User: The target is an Ig domain-containing protein from Streptomyces.

Target sequence: QQARFRGLKTNWHLSAVEPGKRWSLQELDADGKPVGAPQAVVAPTPELDAGPLPAAAKGALYEATVKTNTTATTRYAVTSGTLPAGLVLNADTGGIVGTPVRTGAAPFTVTAYQSSGQPTARRDYVIEVGGH

Starting antibody Fv, numbered sequentially along each chain: VH: QVQLVQSGAEVKKPGSSVKVSCKASGYTVTNHHTHWVRQAPGQGLEWIGWILLKIDWTEYNEKFKGKATITADESTNTAYMELSSLRSEDTAVYYCARGEDSPYLAYWGQGTLVTVSS VL: DIQMTQSPSTLSASVGDRVTITCRSSQSLLDESGNNNLEWYQQKPGKAPKLLIYKASTLQSGVPARFSGSGSGTEFTLTISSLQPDDFATYYCFQTDQAPLTFGQGTKVEVK

Predicted complex (target, then binder):
Amino acid sequence: QQARFRGLKTNWHLSAVEPGKRWSLQELDADGKPVGAPQAVVAPTPELDAGPLPAAAKGALYEATVKTNTTATTRYAVTSGTLPAGLVLNADTGGIVGTPVRTGAAPFTVTAYQSSGQPTARRDYVIEVGGH
Amino acid sequence: QVQLVQSGAEVKKPGSSVKVSCKASGYTVTNHHTHWVRQAPGQGLEWIGWILLKIDWTEYNEKFKGKATITADESTNTAYMELSSLRSEDTAVYYCARGEDSPYLAYWGQGTLVTVSS
Amino acid sequence: DIQMTQSPSTLSASVGDRVTITCRSSQSLLDESGNNNLEWYQQKPGKAPKLLIYKASTLQSGVPARFSGSGSGTEFTLTISSLQPDDFATYYCFQTDQAPLTFGQGTKVEVK
Repeated sequence: QQARFRGLKTNWHLSAVEPGKRWSLQELDADGKPVGAPQAVVAPTPELDAGPLPAAAKGALYEATVKTNTTATTRYAVTSGTLPAGLVLNADTGGIVGTPVRTGAAPFTVTAYQSSGQPTARRDYVIEVGGH
Repeated sequence: QVQLVQSGAEVKKPGSSVKVSCKASGYTVTNHHTHWVRQAPGQGLEWIGWILLKIDWTEYNEKFKGKATITADESTNTAYMELSSLRSEDTAVYYCARGEDSPYLAYWGQGTLVTVSS
Repeated sequence: DIQMTQSPSTLSASVGDRVTITCRSSQSLLDESGNNNLEWYQQKPGKAPKLLIYKASTLQSGVPARFSGSGSGTEFTLTISSLQPDDFATYYCFQTDQAPLTFGQGTKVEVK
């Protein structure tokens, strides 16, 4: 079972002791056999993906994603500012999709939450909407 | 001086409904979780659910889905919980409480006794 | 769902006693930031619960220092170092790691 950590090398095996919280990292040799003892790792502090988000074009389908670096996140919300008109945030996935209807810069803030309702990460973004 | 003041005790007949209010002062109800907790006579505490109005997020304990409806009104700074199809086992004290970013409940309403009897 | 089990259900004690209440969760309450999402509440008859401890071991403002919390993961302890007359009450643990949020069944501390 593999965890979703960025930069994990293919010759390592990451397994969940507690999904989203604690992990076991085992180095493997070229034949897939363990090299040394497994290491305990703790999930990194939750962070939202760094920007910048892709620019949008008025009238064209837009797709982007804002996600945390962990699987413990269960909800995303715009908590300040607004998305460009015509775009919506999927609260479960962090996907931003739609067809923008006006040009301009749209600054906004996304907050990520755990199932307990606890906010765990916040980041400011801008989507630039250009003409056709 | 954060304060939560709940509506007064209610005596209700089986099959009716009740709406308990929880008026917040010293803060904006929209920006914080408002939790509802029940306690039947002589029993322990049970979490019913919460609302975070700022992001339109309501969660319920599955046990209370279909029984409880949690709402809030920003203009009056008041949270509500409505209980429907009341039965005698719904007799309890119902509390509202404010959660912080961490959902620890530092502020509680005084409780509202709902008594369901024929 | 995370189930919370307290022990004992009832505890008889005298003023001055050291009191220990245990709370066990069916899943770890240790989050990604290293916090244990476990709280302790005190409740007296006819009153709303009062928060004593959050994040397993952080004492809430205004709570006497004789109260302390310890533990991590799945097992937690509330300790009253020297029981006072004001401490006869029912105590609840409460997990805030994941919804549905759940209380333990309570521990009543009563006069011996």

All structures and binding effects here are computed estimates, untested by experiment.

Does heavy-chain S102G with light-chain E32L+D97N cost any binding? Light-chain E32 rests on target T70, while heavy-chain S102 grazes target Q118 and light-chain D97 grazes target S115 and S116.

Model: No, it gains predicted binding and becomes the parent, the design that further mutations build on. The pose shifts, and light-chain L32 settles against target F5, W23 and P46. Heavy-chain G102 and light-chain N97 make only glancing contacts, while heavy-chain H33 and L52 now meet target Y113. The added nonpolar packing may help, but no single mutation can take the credit.

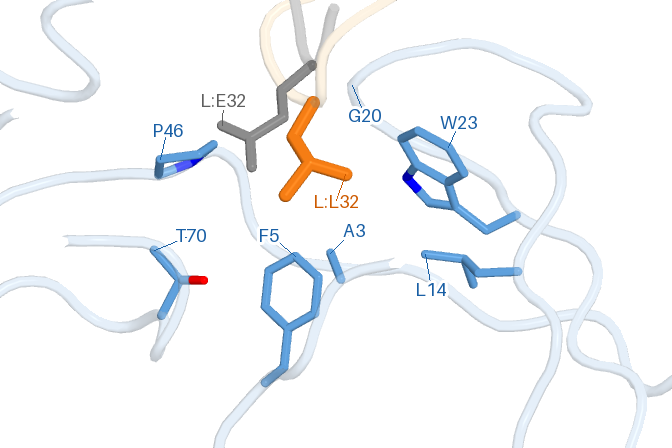
Light-chain E32L near target F5, W23, P46 and T70, with the old side chain gray, the new one orange and target residues blue. Only one of the repeated predictions is pictured each time, with dashes for its possible hydrogen bonds; the description keeps to bonds found in a majority of the models.

User: What's light-chain S33A likely to do to binding? This CDR-L1 serine brushes target P46 and T120.

Model: Likely nothing: predicted binding is about the same, so the parent stays. Alanine still brushes target P46, and heavy-chain Y104 picks up a hydrogen bond to target Q118. The serine hydroxyl appears to contribute little.

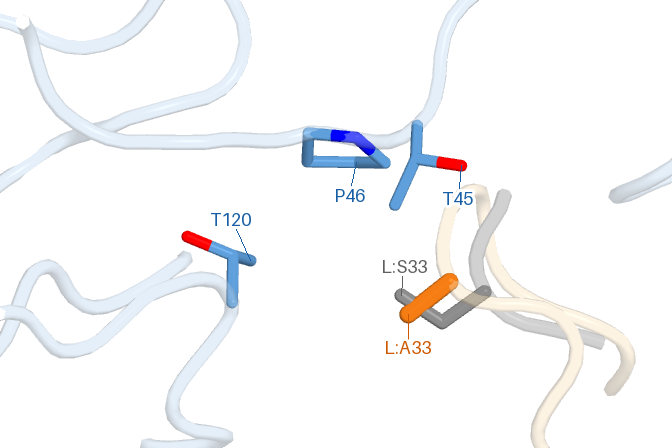
Light-chain S33A beside target T45, P46 and T120.

User: Would you expect heavy-chain I55Y to help engagement? This CDR-H2 isoleucine lies against target R75, A77 and A91.

Model: No, it is predicted to hinder engagement severely, and it is dropped. No reliable pose emerges, so the new contacts are unknown. A compact aliphatic side chain may fit against the target's two alanines where a long phenol ring cannot.

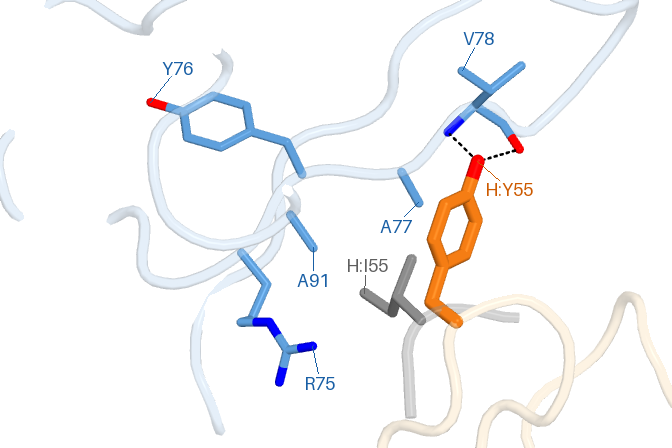
Heavy-chain I55Y near target R75, A77 and A91.

User: Compared with the parent, does heavy-chain I55F+G102V with light-chain L101F improve binding? Heavy-chain I55 covers that same patch, heavy-chain G102 skims target G117 and P119, and light-chain L101 contacts target S116.

Model: No, predicted binding declines sharply, and the parent stands. The model cannot place this design with confidence. Every mutation adds bulk at the interface, so crowding is plausible, though their effects cannot be separated.

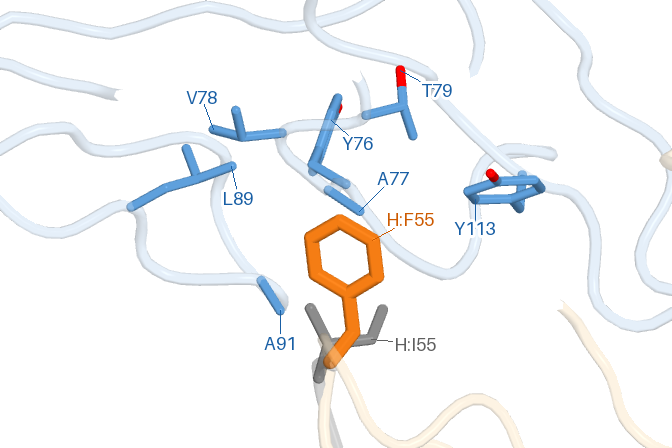
Heavy-chain I55F, overlaid on the parent's pose, near target A77, A91 and Y113.

User: Does the antibody bind better with light-chain L101Y alone? That replaces the CDR-L3 leucine resting on target S116.

Model: No, it is predicted to bind far worse, so leucine stays. Tyrosine keeps the contact with target S116 and adds a hydrogen bond to its backbone, while heavy-chain W57 reaches target G117. These contacts don't explain the loss, and an extra hydrogen bond is evidently no guarantee of improvement.

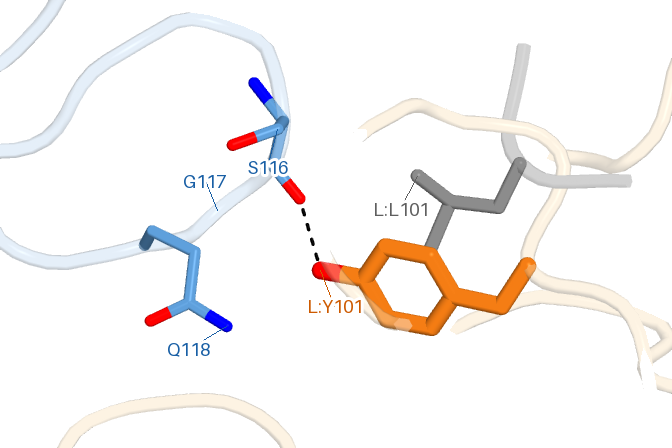
Light-chain L101Y beside target S116, G117 and Q118.

User: Is heavy-chain L52V+I55Q+W57S a favourable change? In CDR-H2, L52 touches target Y113, I55 touches target R75, A77 and A91, and W57 lies across target R75, Y113 and S115.

Model: No, the prediction is strongly unfavourable, and the parent is kept. There is no dependable pose to inspect. Shrinking two side chains and making the other polar probably strips away much of the loop's hydrophobic contact surface.

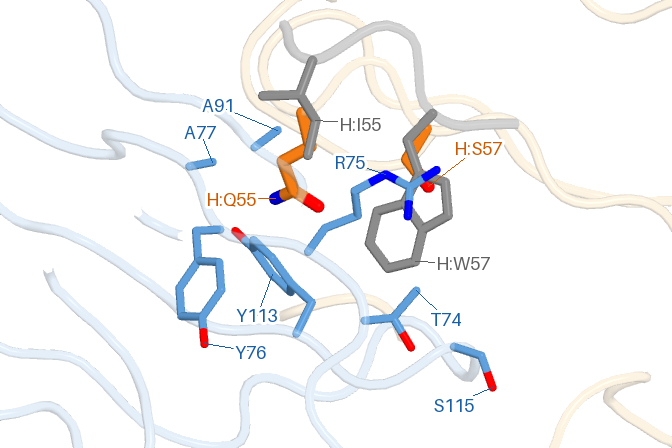
Heavy-chain I55Q+W57S, overlaid on the parent's pose, near target R75, A77, Y113 and S115.

User: Does heavy-chain I55E+W57D+E59L cost us anything? The isoleucine and tryptophan both contact target R75 and its surroundings, while the glutamate only grazes target S115.

Model: Yes, a great deal of predicted binding is lost, so the design is set aside. Its placement is uncertain. Acidic residues might seem natural partners for target R75, but these apparently cannot replace the packing of large nonpolar side chains. The share due to heavy-chain E59L is unknown.

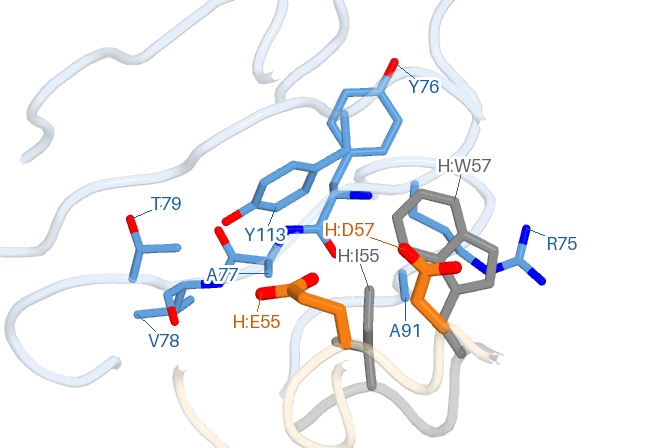
Heavy-chain I55E+W57D, overlaid on the parent's pose, near target R75, A77, A91 and Y113.

User: What's heavy-chain L52I with light-chain S28D+L30F likely to do? Heavy-chain L52 meets target Y113, and light-chain S28 has no lasting contact. Light-chain L30 touches target P19 and hydrogen-bonds through its backbone to target Q1.

Model: Likely diminish binding, according to the prediction, so the parent remains. In a shifted pose, light-chain F30 spreads over target A16, P19 and W23 but lacks the backbone bond. Neither light-chain D28 nor heavy-chain I52 holds a steady contact, and heavy-chain H33 also leaves target Y113. Those losses may outweigh the new aromatic packing.

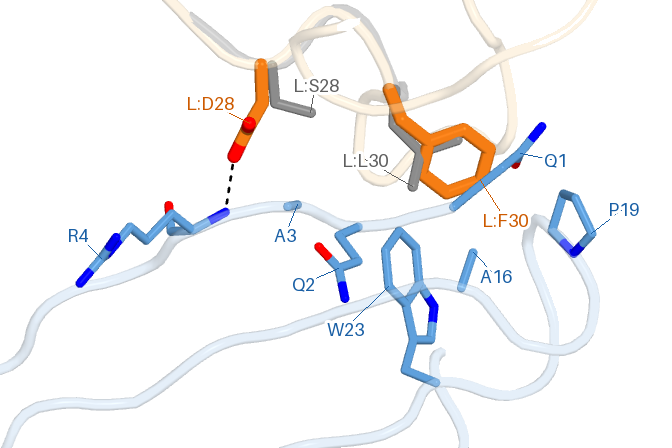
Light-chain S28D+L30F near target Q1, A16, P19 and W23, with the parent overlaid on the new pose.

User: Would you expect light-chain S33N to help engagement? This is again the serine just within reach of target P46 and T120.

Model: Yes, it is predicted to help, and this design becomes the parent. Asparagine sits against target P46 and hydrogen-bonds to the backbone of target T120, although heavy-chain L52 loosens from target Y113. Since alanine makes little difference here, the gain plausibly comes from an amide that reaches farther than either small side chain.

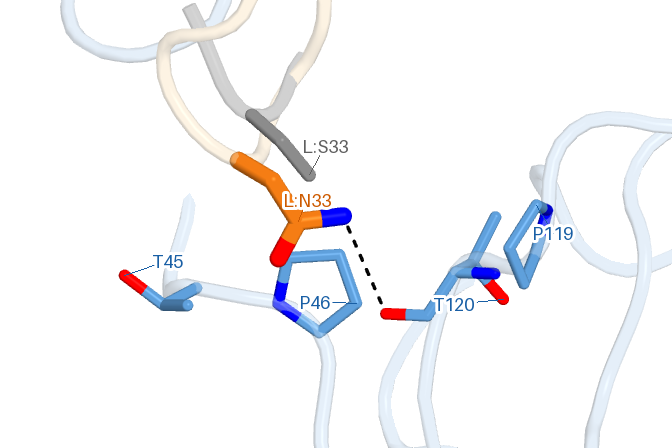
Light-chain S33N beside target P46, P119 and T120.

User: Against this parent, does heavy-chain I55H with light-chain L32K+N97S improve binding? Heavy-chain I55 contacts target R75, A77 and A91, light-chain L32 rests on target P46, and light-chain N97 skims target Q114 and S116.

Model: No, computed binding falls steeply, and none of these is kept. No trustworthy pose results. Histidine may suit the target's alanine patch poorly, in line with the other replacements of heavy-chain I55, but the light-chain mutations could also contribute.

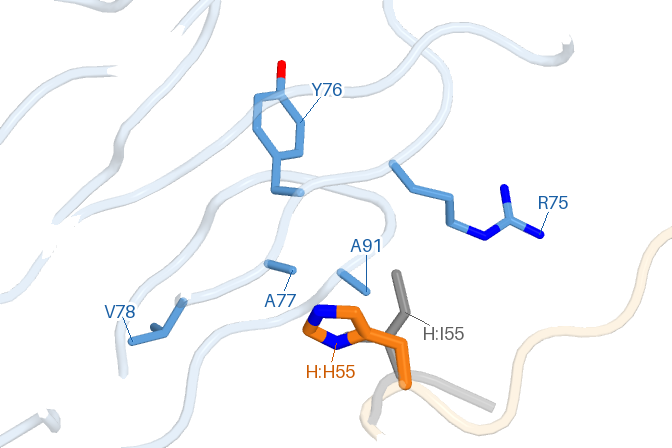
Heavy-chain I55H, overlaid on the parent's pose, near target R75, A77 and A91.

User: Does the antibody bind better with heavy-chain W57L? The tryptophan now spans target T74, R75, Y113, Q114 and S115.

Model: No, modelled binding is far worse, so tryptophan stays. Leucine retains only target R75. The pose shifts, separating heavy-chain H33 from target Y113 and heavy-chain I55 from target R75 and A91, though heavy-chain W50 gains hydrogen bonds to the target backbone. Hydrophobicity alone seems insufficient: the broad indole ring bridges a target strand and loop that leucine cannot span.

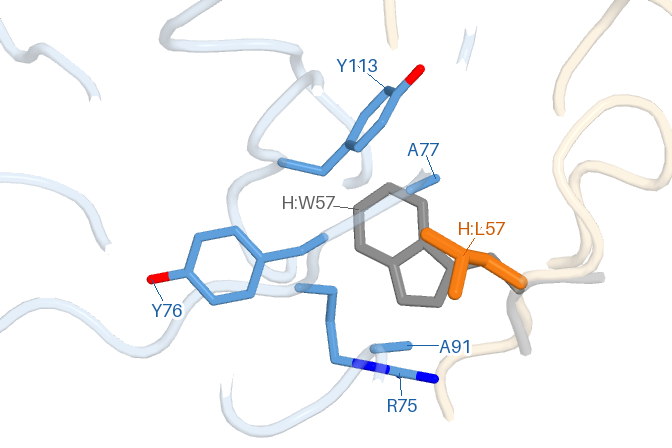
Heavy-chain W57L near target R75 and Y113, with the parent overlaid on the new pose.

User: Is heavy-chain P103M favourable? This CDR-H3 proline nestles against target G117 and Q118.

Model: No, it is predicted to be very unfavourable and is discarded. In an altered pose, methionine contacts target A40, V41 and V42 instead, while heavy-chain H33, W50 and I55 lose target Y113, S116 and A91, respectively. Proline's compact, rigid ring may shape CDR-H3 to fit the target loop.

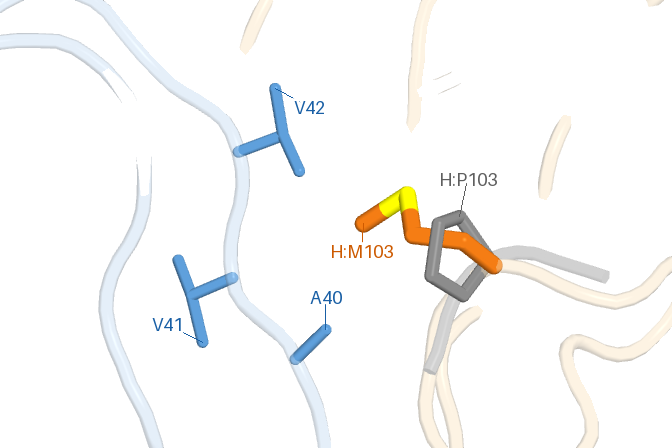
Heavy-chain P103M near target A40, V41 and V42, with the parent overlaid on the new pose.

User: Does heavy-chain L52Y cost any binding? In the parent, this leucine makes only faint contact with target Y113.

Model: No, it gains predicted binding and becomes the new parent. Tyrosine presses against both target A77 and Y113. Its longer, aromatic side chain probably fills space that leucine leaves open, something the valine and isoleucine in earlier combinations would be unlikely to do.

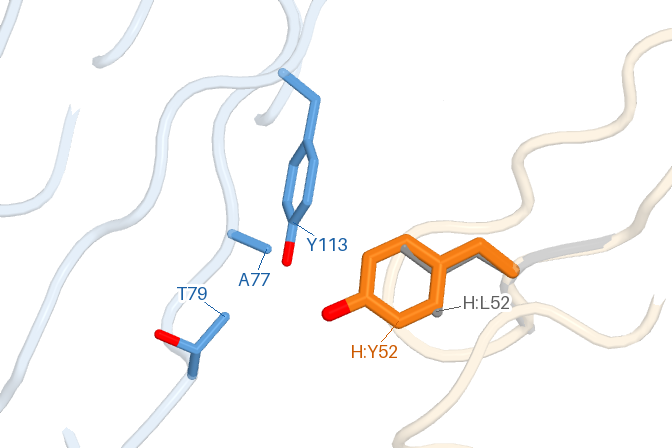
Heavy-chain L52Y near target A77, T79 and Y113, with the previous parent overlaid on the new pose.

User: What's light-chain L32E likely to do? It restores the starting glutamate where leucine now touches target W23 and P46.

Model: Likely nothing: computed binding is on a par, so the parent keeps leucine. Glutamate still meets target P46 and hydrogen-bonds to target T70 and, through its own backbone, to target K21. Heavy-chain Y52 and Y104 add hydrogen bonds to target Y113 and Q118. Polar contacts may offset the lost packing, which cautions against crediting the first design's gain to leucine alone.

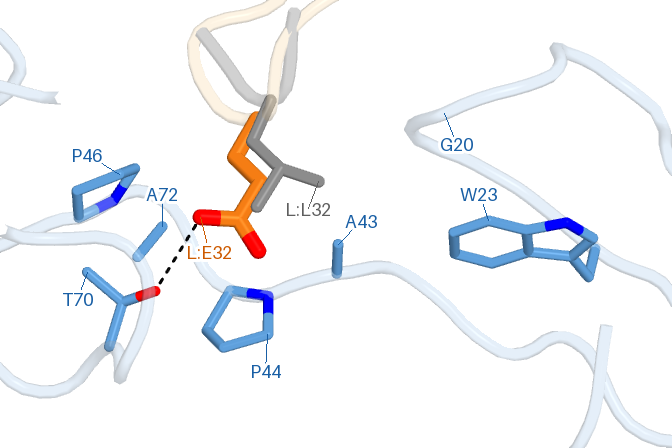
Light-chain L32E near target W23, P46 and T70.

User: Would you expect heavy-chain W57L with light-chain L32S+Q98Y to help? Heavy-chain W57 covers target R75, Y113, Q114 and S115, light-chain L32 meets target W23 and P46, and light-chain Q98 grazes target S116.

Model: No, it is expected to hinder engagement greatly, and the parent is unchanged. The pose moves, leaving heavy-chain L57 with only target R75, light-chain S32 with only target P46, and light-chain Y98 without a stable partner. Heavy-chain K54 also loses its hydrogen bond to the backbone of target V78. Removing the tryptophan could be explanation enough, given its effect alone.

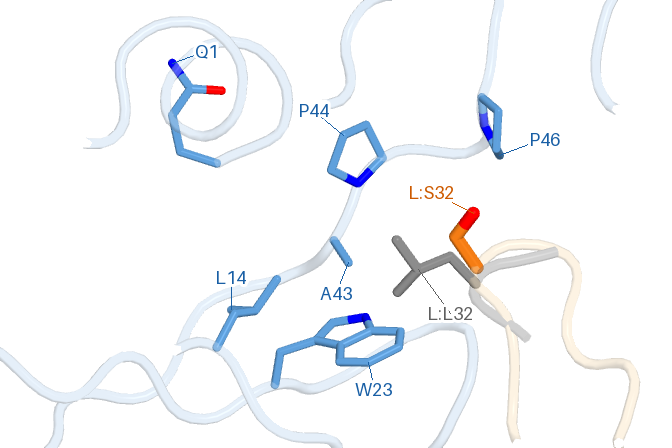
Light-chain L32S near target W23, P44 and P46.

User: Compared with the parent, does heavy-chain W57Y with light-chain A99H+L101T improve binding? The tryptophan has those same contacts, light-chain A99 brushes target S115 and S116, and light-chain L101 rests on target S116.

Model: No, predicted binding declines a long way, so the parent holds. The model finds no convincing arrangement. Keeping an aromatic ring at heavy-chain 57 is not enough in this combination, but all the mutations border the same target loop and any could be responsible.

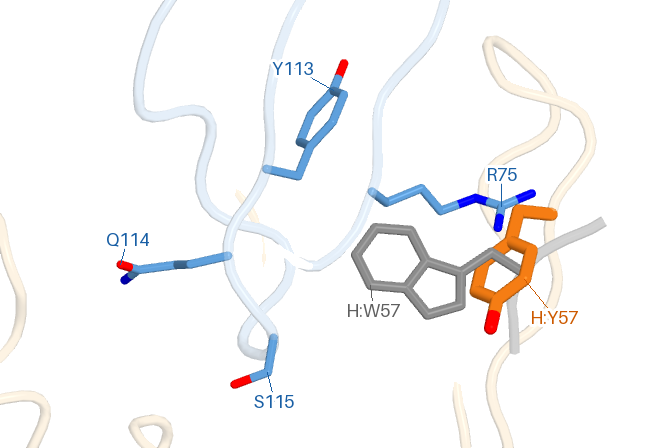
Heavy-chain W57Y near target R75, Y113, Q114 and S115.

User: Which design is best overall?

Model: The one carrying heavy-chain L52Y+S102G and light-chain E32L+S33N+D97N. It is predicted to bind far better than the starting antibody, with a confidently modelled interface.

Its sequence: VH: QVQLVQSGAEVKKPGSSVKVSCKASGYTVTNHHTHWVRQAPGQGLEWIGWIYLKIDWTEYNEKFKGKATITADESTNTAYMELSSLRSEDTAVYYCARGEDGPYLAYWGQGTLVTVSS VL: DIQMTQSPSTLSASVGDRVTITCRSSQSLLDLNGNNNLEWYQQKPGKAPKLLIYKASTLQSGVPARFSGSGSGTEFTLTISSLQPDDFATYYCFQTNQAPLTFGQGTKVEVK

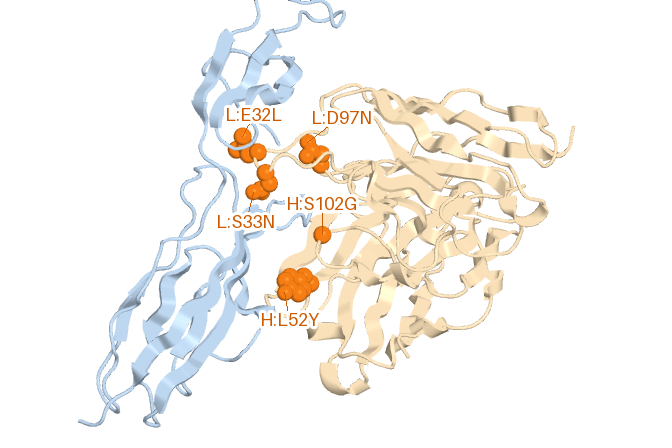
The whole final complex, with the target pale blue, the antibody pale orange and side chains that differ from the start as orange spheres.

User: What does this target want from a binder?

Model: The predictions favour close nonpolar packing over target R75, A77, A91 and Y113, supplied by a broad tryptophan at heavy-chain 57, a compact isoleucine at heavy-chain 55 and a tyrosine at heavy-chain 52, supported by heavy-chain H33. Along the target's S116 to Q118 loop, they favour keeping heavy-chain P103 and light-chain L101. Heavy-chain W50 also lies there, light-chain N37 and T96 hydrogen-bond to target Q118, and heavy-chain D101 forms a salt bridge with target R122, though no mutation probes these.

Near target P46, they favour asparagine at light-chain 33, which reaches the backbone of target T120, while light-chain 32 accepts either leucine or glutamate. They argue against tyrosine at heavy-chain 55 or light-chain 101, a smaller residue at heavy-chain 57, methionine at heavy-chain 103, and combinations that trade CDR-H2's hydrophobic contacts for small polar or acidic side chains.